# Reading the interface between a minibinder and a bacterial reductase

The target is NADPH-dependent 7-cyano-7-deazaguanine reductase from Chlorobium luteolum. Its site combines helix, strand and loop residues, with hydrophobic side chains lying among charged ones. The binder has 94 residues and meets this surface with two helices.

Target sequence: MKQEILEVFDNTYPDRDYTIEIVNPEFTSVCPKTGLPDFGTITVSYIPDKTCIELKSLKYYFLEFRNAGIFYENVTNRILDDLVAVSSPRSMTVRTEWKARGGITETVTVSHNASA

Starting binder sequence: SEEYLRRLMQIVDRYDRLVIAAQVRHHRQITPLYEQHLRQLRQVKQQGGADQQQQEEQLFQEFMRQYDAYAQEFRRRERQLDQEKERELRELNQ

This is the structural model for those sequences.
Amino acid sequence: MKQEILEVFDNTYPDRDYTIEIVNPEFTSVCPKTGLPDFGTITVSYIPDKTCIELKSLKYYFLEFRNAGIFYENVTNRILDDLVAVSSPRSMTVRTEWKARGGITETVTVSHNASA
Amino acid sequence: SEEYLRRLMQIVDRYDRLVIAAQVRHHRQITPLYEQHLRQLRQVKQQGGADQQQQEEQLFQEFMRQYDAYAQEFRRRERQLDQEKERELRELNQ
Repeated sequence: MKQEILEVFDNTYPDRDYTIEIVNPEFTSVCPKTGLPDFGTITVSYIPDKTCIELKSLKYYFLEFRNAGIFYENVTNRILDDLVAVSSPRSMTVRTEWKARGGITETVTVSHNASA
Repeated sequence: SEEYLRRLMQIVDRYDRLVIAAQVRHHRQITPLYEQHLRQLRQVKQQGGADQQQQEEQLFQEFMRQYDAYAQEFRRRERQLDQEKERELRELNQ
């Protein structure tokens, strides 16, 4: 289970909102239709509540997708869901930017906001 | 013209294929590197011991050094291909 790889640590400044931005420019998964690798840049931007995402575990988490046959839209939503499940942030946006085939590029953005 | 469009499409298609080849090569290079790293990490975790955390960190740093070297080589190849493509496109438009 890819989600089980993720680790968190305590947010020592829970009384203020601040934004953490994490960029992985080397994300790879597999196109379900062609079997060729897809290369993307993942940007995670979130306001932590009680915990922050531990970066070494996040690197392993992203690497576990390298042989996953998954569409861009689905992997972007999966990453948001997994990160929200482990970190319960006040808000989070996951944006993925994909190197396209044949001159078409795609960017997918999905957001989560905790209930007010 | 029709000839211009044919030559343009030939350039675009060739560089698309070269980029795909570079991507496949990079993916194939990283796979055994990562699998070996995971095997080494499992051995350290199974062995345990007083210095387990330090050993895990050393393995991660060595893995990242090797990973970053391949990633830099791949990005250099991508830049090279992009530059060659742009040069051929400029020559076509002269």

All structures and binding outcomes here come from computation, and none has been measured. Each variant makes substitutions in the best design so far and is compared with it.

## 1. Q23W/F60E/E78Q

Binder Q23, in helix 1, rests on target F39 and hydrogen-bonds to R101. In helix 2, F60 lies against target K56 and Y60, and E78 pairs with target K99. What happens when all three change?

Result: A large predicted loss, so the starting design stays. W23 touches target F39 and K99 but lacks the hydrogen bond, and Q78 has no lasting contact. E60 forms a salt bridge with target K56 but leaves Y60. Losing aromatic packing is one plausible cost, though no substitution is isolated.

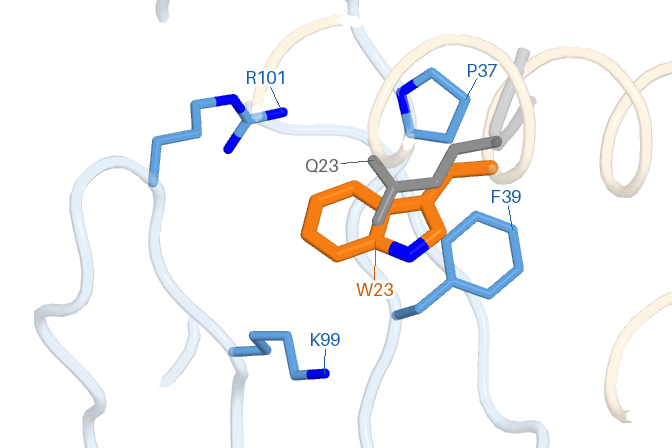
Q23W, with the old side chain in gray, the new one in orange, and target P37, F39, K99 and R101 in blue. Each close-up shows one of several predicted models, with close polar atoms joined by dashes; the text follows the consensus of the predictions, so the two can differ.

## 2. D16E/T31D/R42A

Along binder helix 1, D16 grazes target G102, T31 hydrogen-bonds to target R66, and R42 has no stable partner on the target. How does a more acidic helix fare?

Result: The variant is predicted to boost binding and is carried forward. E16 hydrogen-bonds to the backbone of target G102, while D31 makes a salt bridge with target R66 and a hydrogen bond with N67. Longer reach or altered charge may help, but no single substitution can take the credit.

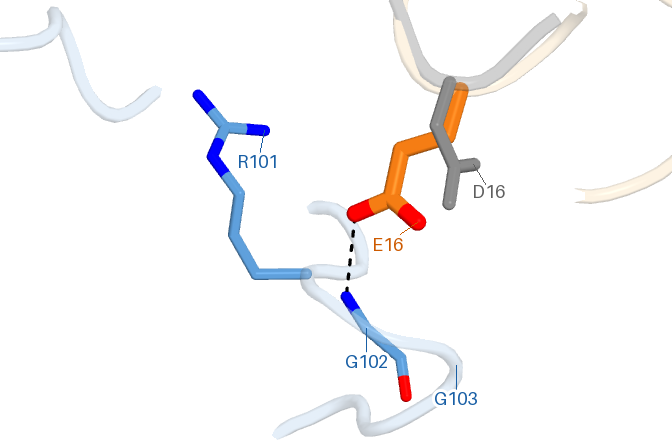
D16E beside target R101, G102 and G103.

## 3. Y67Q

Binder Y67, in helix 2, lies against target E26 and K59 and hydrogen-bonds to E26. What follows when an amide replaces the ring?

Result: A slight predicted gain, and Q67 is kept. It hydrogen-bonds to target K59. Elsewhere, binder H27 gains packing on target T28 and F39 but loses its bond to N67. Glutamine seems to suit these charged surroundings, though the margin suggests a weak preference at most.

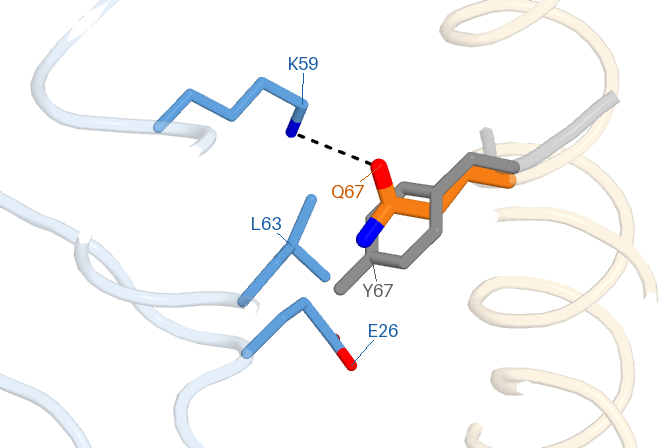
Y67Q with target E26, K59 and L63.

## 4. E16Q/Y34K/F60S/Q67S

In helix 1, binder Y34 spans target Y60, L63, E64 and R66, and E16 bonds to the backbone of target G102. In helix 2, F60 covers target K56, K59 and Y60, and Q67 bonds to target K59. Can a different set of polar side chains serve here?

Result: The calculation strongly disfavors the variant, which is dropped. The binder cannot be placed reliably, so there are no new contacts to interpret. Removing two rings from around target Y60 probably strips away important packing.

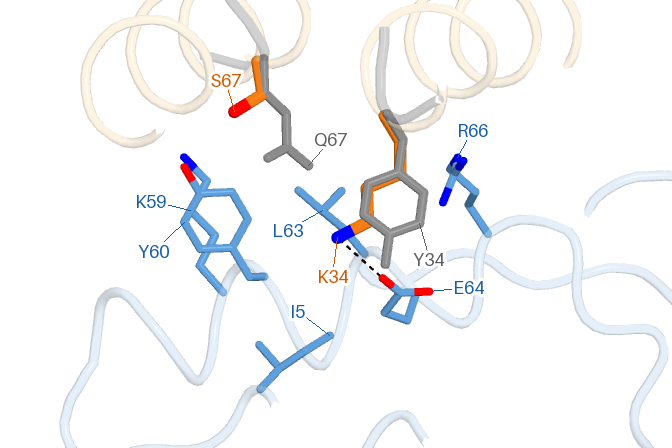
Y34K and Q67S, with the old binder laid onto the new pose, near target K59, Y60, L63, E64 and R66.

## 5. Q46A/E62Q/R87Q

Binder Q46 in helix 1, like E62 and R87 in helix 2, makes no lasting contact with the target. Does trimming one and neutralizing the others matter?

Result: Predicted binding is essentially unchanged, and the variant is not kept. The new residues also stay off the target, which probably explains the indifference.

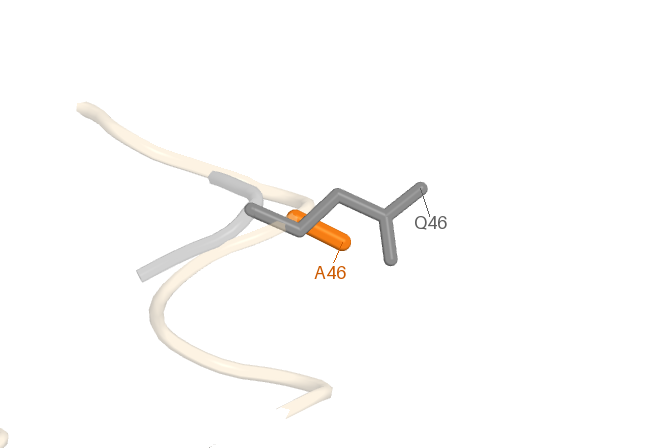
Q46A, with no target residue close enough to draw.

## 6. E86Q

Binder E86 sits in helix 2 without a steady target partner. What does removing its charge do?

Result: The calculation is neutral, so E86 stays. Q86 finds no partner either, and although binder E78 now leans on target K99, that appears to add little.

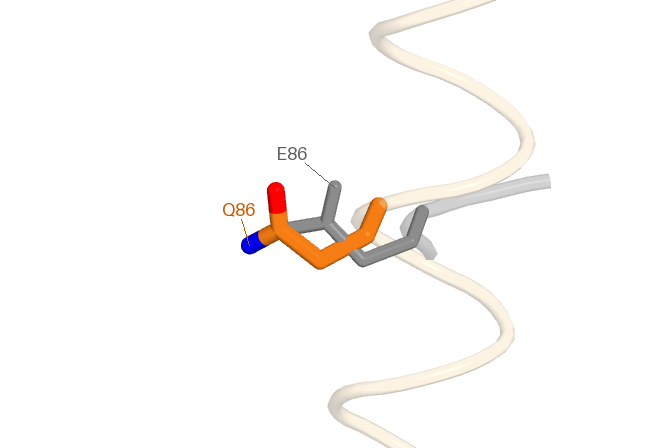
E86Q, with no target residue within drawing range.

## 7. A21P/F63L/Q72A

Binder F63, in helix 2, rests on target K59 and L63, whereas A21 in helix 1 and Q72 in helix 2 do not engage the target. How do a proline and two smaller side chains fare?

Result: The set is predicted to diminish binding and is discarded. L63 of the binder only brushes target Y60 and L63, and binder Y34 loses packing against target E64 and R66. Leucine may underfill the ring's space, and proline, lacking a backbone NH, may distort helix 1. Either could be responsible.

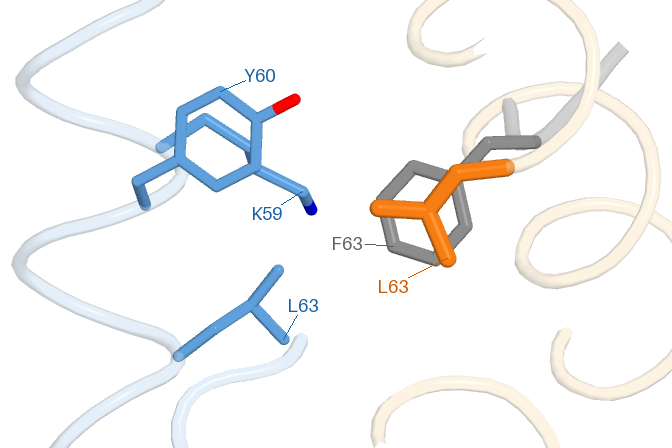
F63L facing target K59, Y60 and L63.

## 8. H26R

Binder H26, in helix 1, lies against target F39. What does a longer, positively charged side chain do here?

Result: Neither gain nor loss is predicted, and H26 remains. Arginine still rests on target F39, suggesting that this contact does not require a ring. Elsewhere, binder I20 reaches target R101, and binder Q67 loses its bond to target K59.

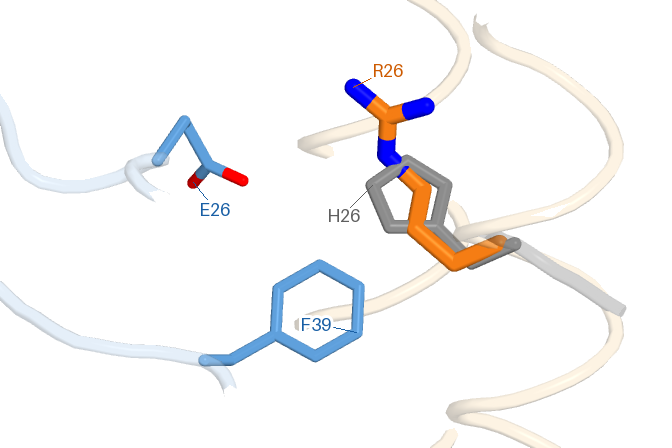
H26R next to target E26 and F39.

## 9. P32A/Q46A/Q47A/D68N

Binder P32, Q46 and Q47 in helix 1 and D68 in helix 2 all lack steady target contacts. What comes of three alanines and an asparagine?

Result: The calculation slightly favors the variant, and all four substitutions are carried forward. None engages the target. Binder H27 regains its bond to target N67 but leaves F39, and binder E16 loses its bond to target G102, so the contacts offer no clear explanation. Replacing proline may steady helix 1, though that is not tested alone.

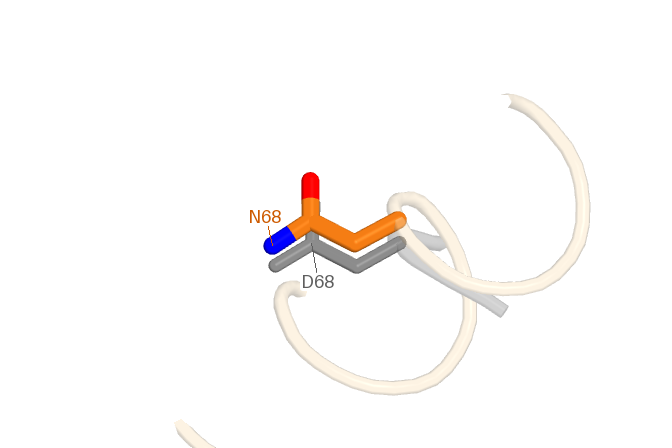
D68N, with no target residue near enough to show.

## 10. A71R

Binder A71, in helix 2, touches target E26. How does a positive charge fare beside this acid?

Result: Predicted binding holds level, and A71 stays. R71 lies against target P25 and E26 without forming a salt bridge. Binder R75 trades its bridge with target E26 for a bond to the P25 backbone, so the changes may cancel.

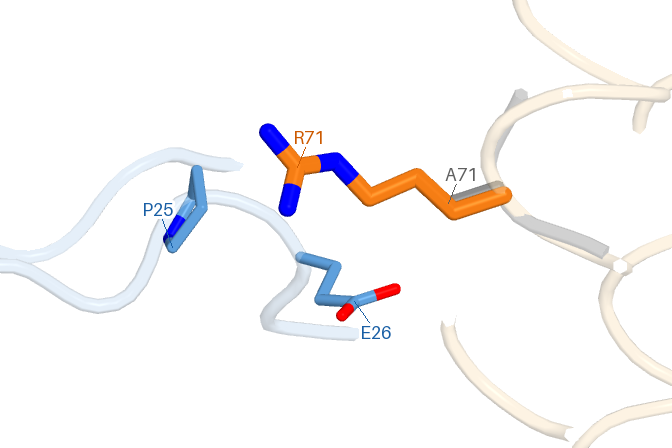
A71R beside target P25 and E26.

## 11. H26V/Y34D/L38G/A71Y

In helix 1, binder H26 contacts target E26 and F39, Y34 spans target Y60, L63, E64 and R66, and L38 skims target E64. In helix 2, A71 touches target E26. What if the first three shrink while the last grows?

Result: The predicted loss is large, and the variant is set aside. D34 forms a salt bridge with target R66 but gives up Y60, L63 and E64. V26 keeps target F39, G38 has no partner, and Y71 reaches target E26, T28 and F39. These additions apparently cannot offset the missing tyrosine at 34, a glycine that may loosen the helix, or both.

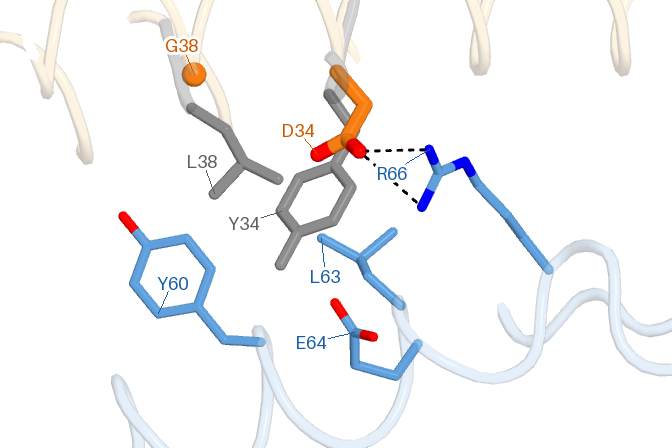
Y34D and L38G opposite target Y60, L63, E64 and R66.

## 12. Q67Y

Binder Q67 hydrogen-bonds to target K59. What does the original tyrosine do in the present background?

Result: No appreciable change is predicted, so Q67 is retained. Y67 packs against target E26 and K59 and hydrogen-bonds to both, while binder H26 and H27 lose bonds to target E26 and N67, respectively. Together with variant 3, this suggests that the two residues are nearly interchangeable.

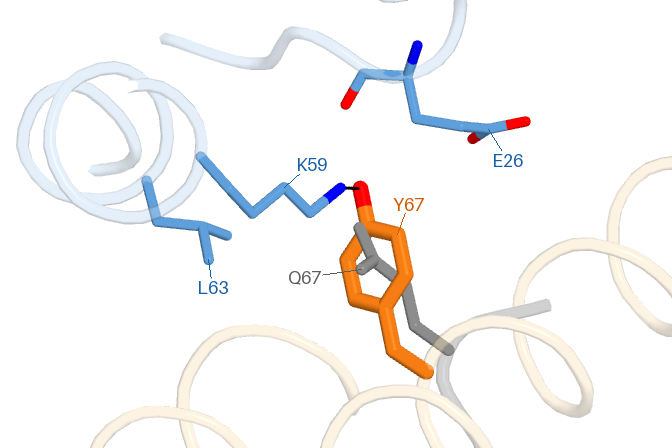
Q67Y with target E26, K59 and L63.

## 13. E35W

Binder E35, in helix 1, forms a salt bridge with target R66. What happens when a large aromatic takes its place?

Result: The calculation shows no preference, and E35 stays. W35 only grazes target R66, so the bridge seems dispensable, perhaps because binder D31 also pairs with that arginine.

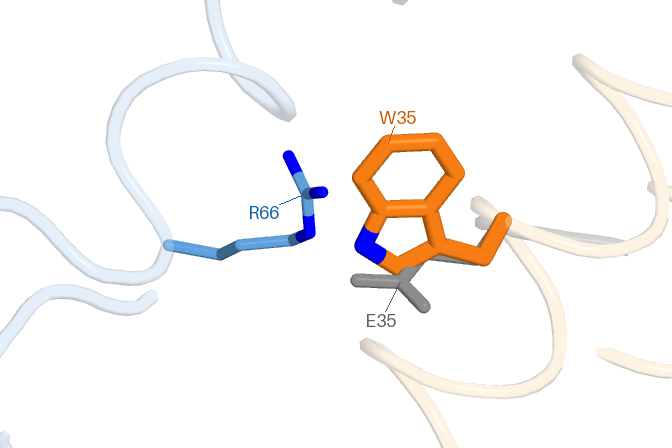
E35W near target R66.

## 14. D31T/A42R/E62Q/Q67F

Binder D31 pairs with target R66 and bonds to N67, Q67 bonds to target K59, and A42 and E62 have no steady partners. How does a less acidic binder with phenylalanine at 67 compare?

Result: It is predicted to bind about as well and is not adopted. T31 just brushes target R66 and N67, F67 rests on target E26 and K59, and binder F74 reaches target F39. Packing may replace the polar contacts, or they may matter little.

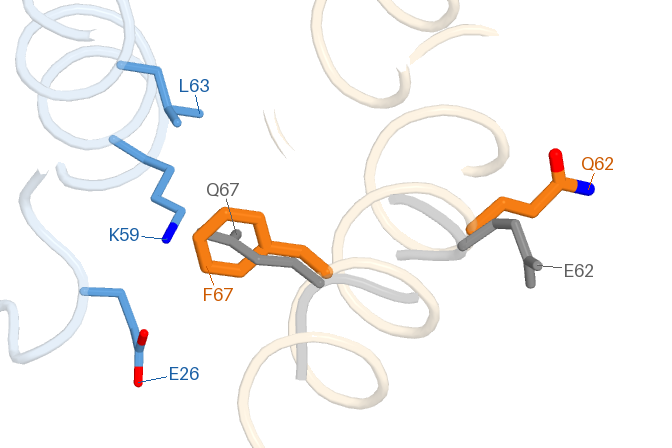
Q67F and E62Q, with target E26, K59 and L63.

## 15. D31T/A46Q/E86Q

Of these binder residues, only D31 engages the target, at R66 and N67. What does threonine do in this company?

Result: Predicted binding scarcely moves, and the best design so far stands. T31 makes only glancing contact, while binder E16 regains the backbone of target G102 and binder H27 regains target F39. These shifts could mask a small cost.

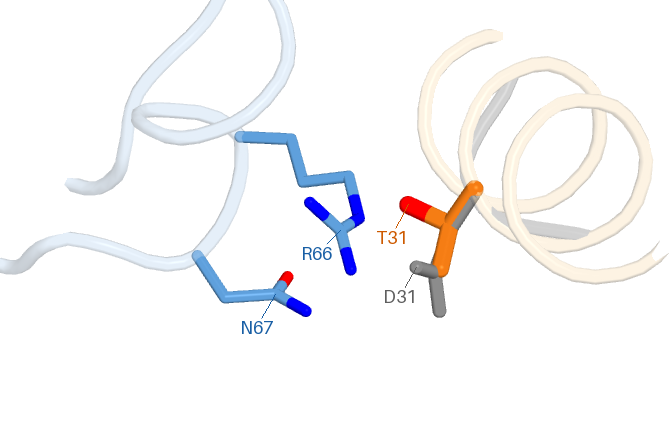
D31T beside target R66 and N67.

## 16. D31T

Binder D31 lies against target R66, forms a salt bridge with it and hydrogen-bonds to N67. What happens when it alone changes?

Result: The prediction is about even, and D31 stays. T31 rests on target R66 with neither polar interaction. Those bonds therefore seem unnecessary in this background, a caution against crediting them for the predicted gain in variant 2.

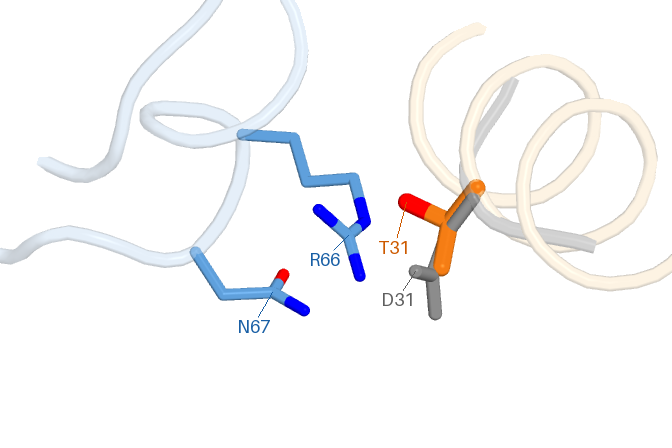
D31T alone, with target R66 and N67.

## The final design and what the target wants

The overall best design is variant 9, which carries D16E/T31D/P32A/R42A/Q46A/Q47A/Y67Q/D68N. It shows a large predicted gain over the start, and its interface is modelled with confidence.

Final binder sequence: SEEYLRRLMQIVDRYERLVIAAQVRHHRQIDALYEQHLRQLAQVKAAGGADQQQQEEQLFQEFMRQQNAYAQEFRRRERQLDQEKERELRELNQ

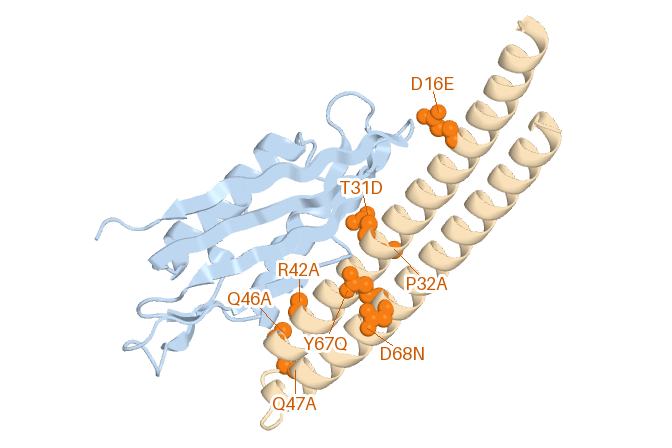
The final complex, with the target in pale blue, the binder in pale orange and side chains that differ from the start as orange spheres.

The predictions favor aromatic residues at binder positions 34, 60 and 63, covering target Y60, L63 and the hydrocarbon stems of K56, K59 and R66, with Y34 also hydrogen-bonding to target E64. Every disfavored variant removes at least one of these rings, though always alongside other substitutions.

Around this core, the favored designs keep hydrophobic I20 and V24 by target L36 and P37, and hydrogen-bonding Q23, H27 and H37 by target R101, R66 and Y60, respectively. Their separate contributions are untested. Other binder positions are tolerant: 26 takes histidine or arginine, 31 aspartate or threonine, 35 glutamate or tryptophan, 67 glutamine or an aromatic, and 71 alanine or arginine.

The predictions argue against small or charged replacements for the core rings, even when a salt bridge results, and more tentatively against proline or glycine within helix 1.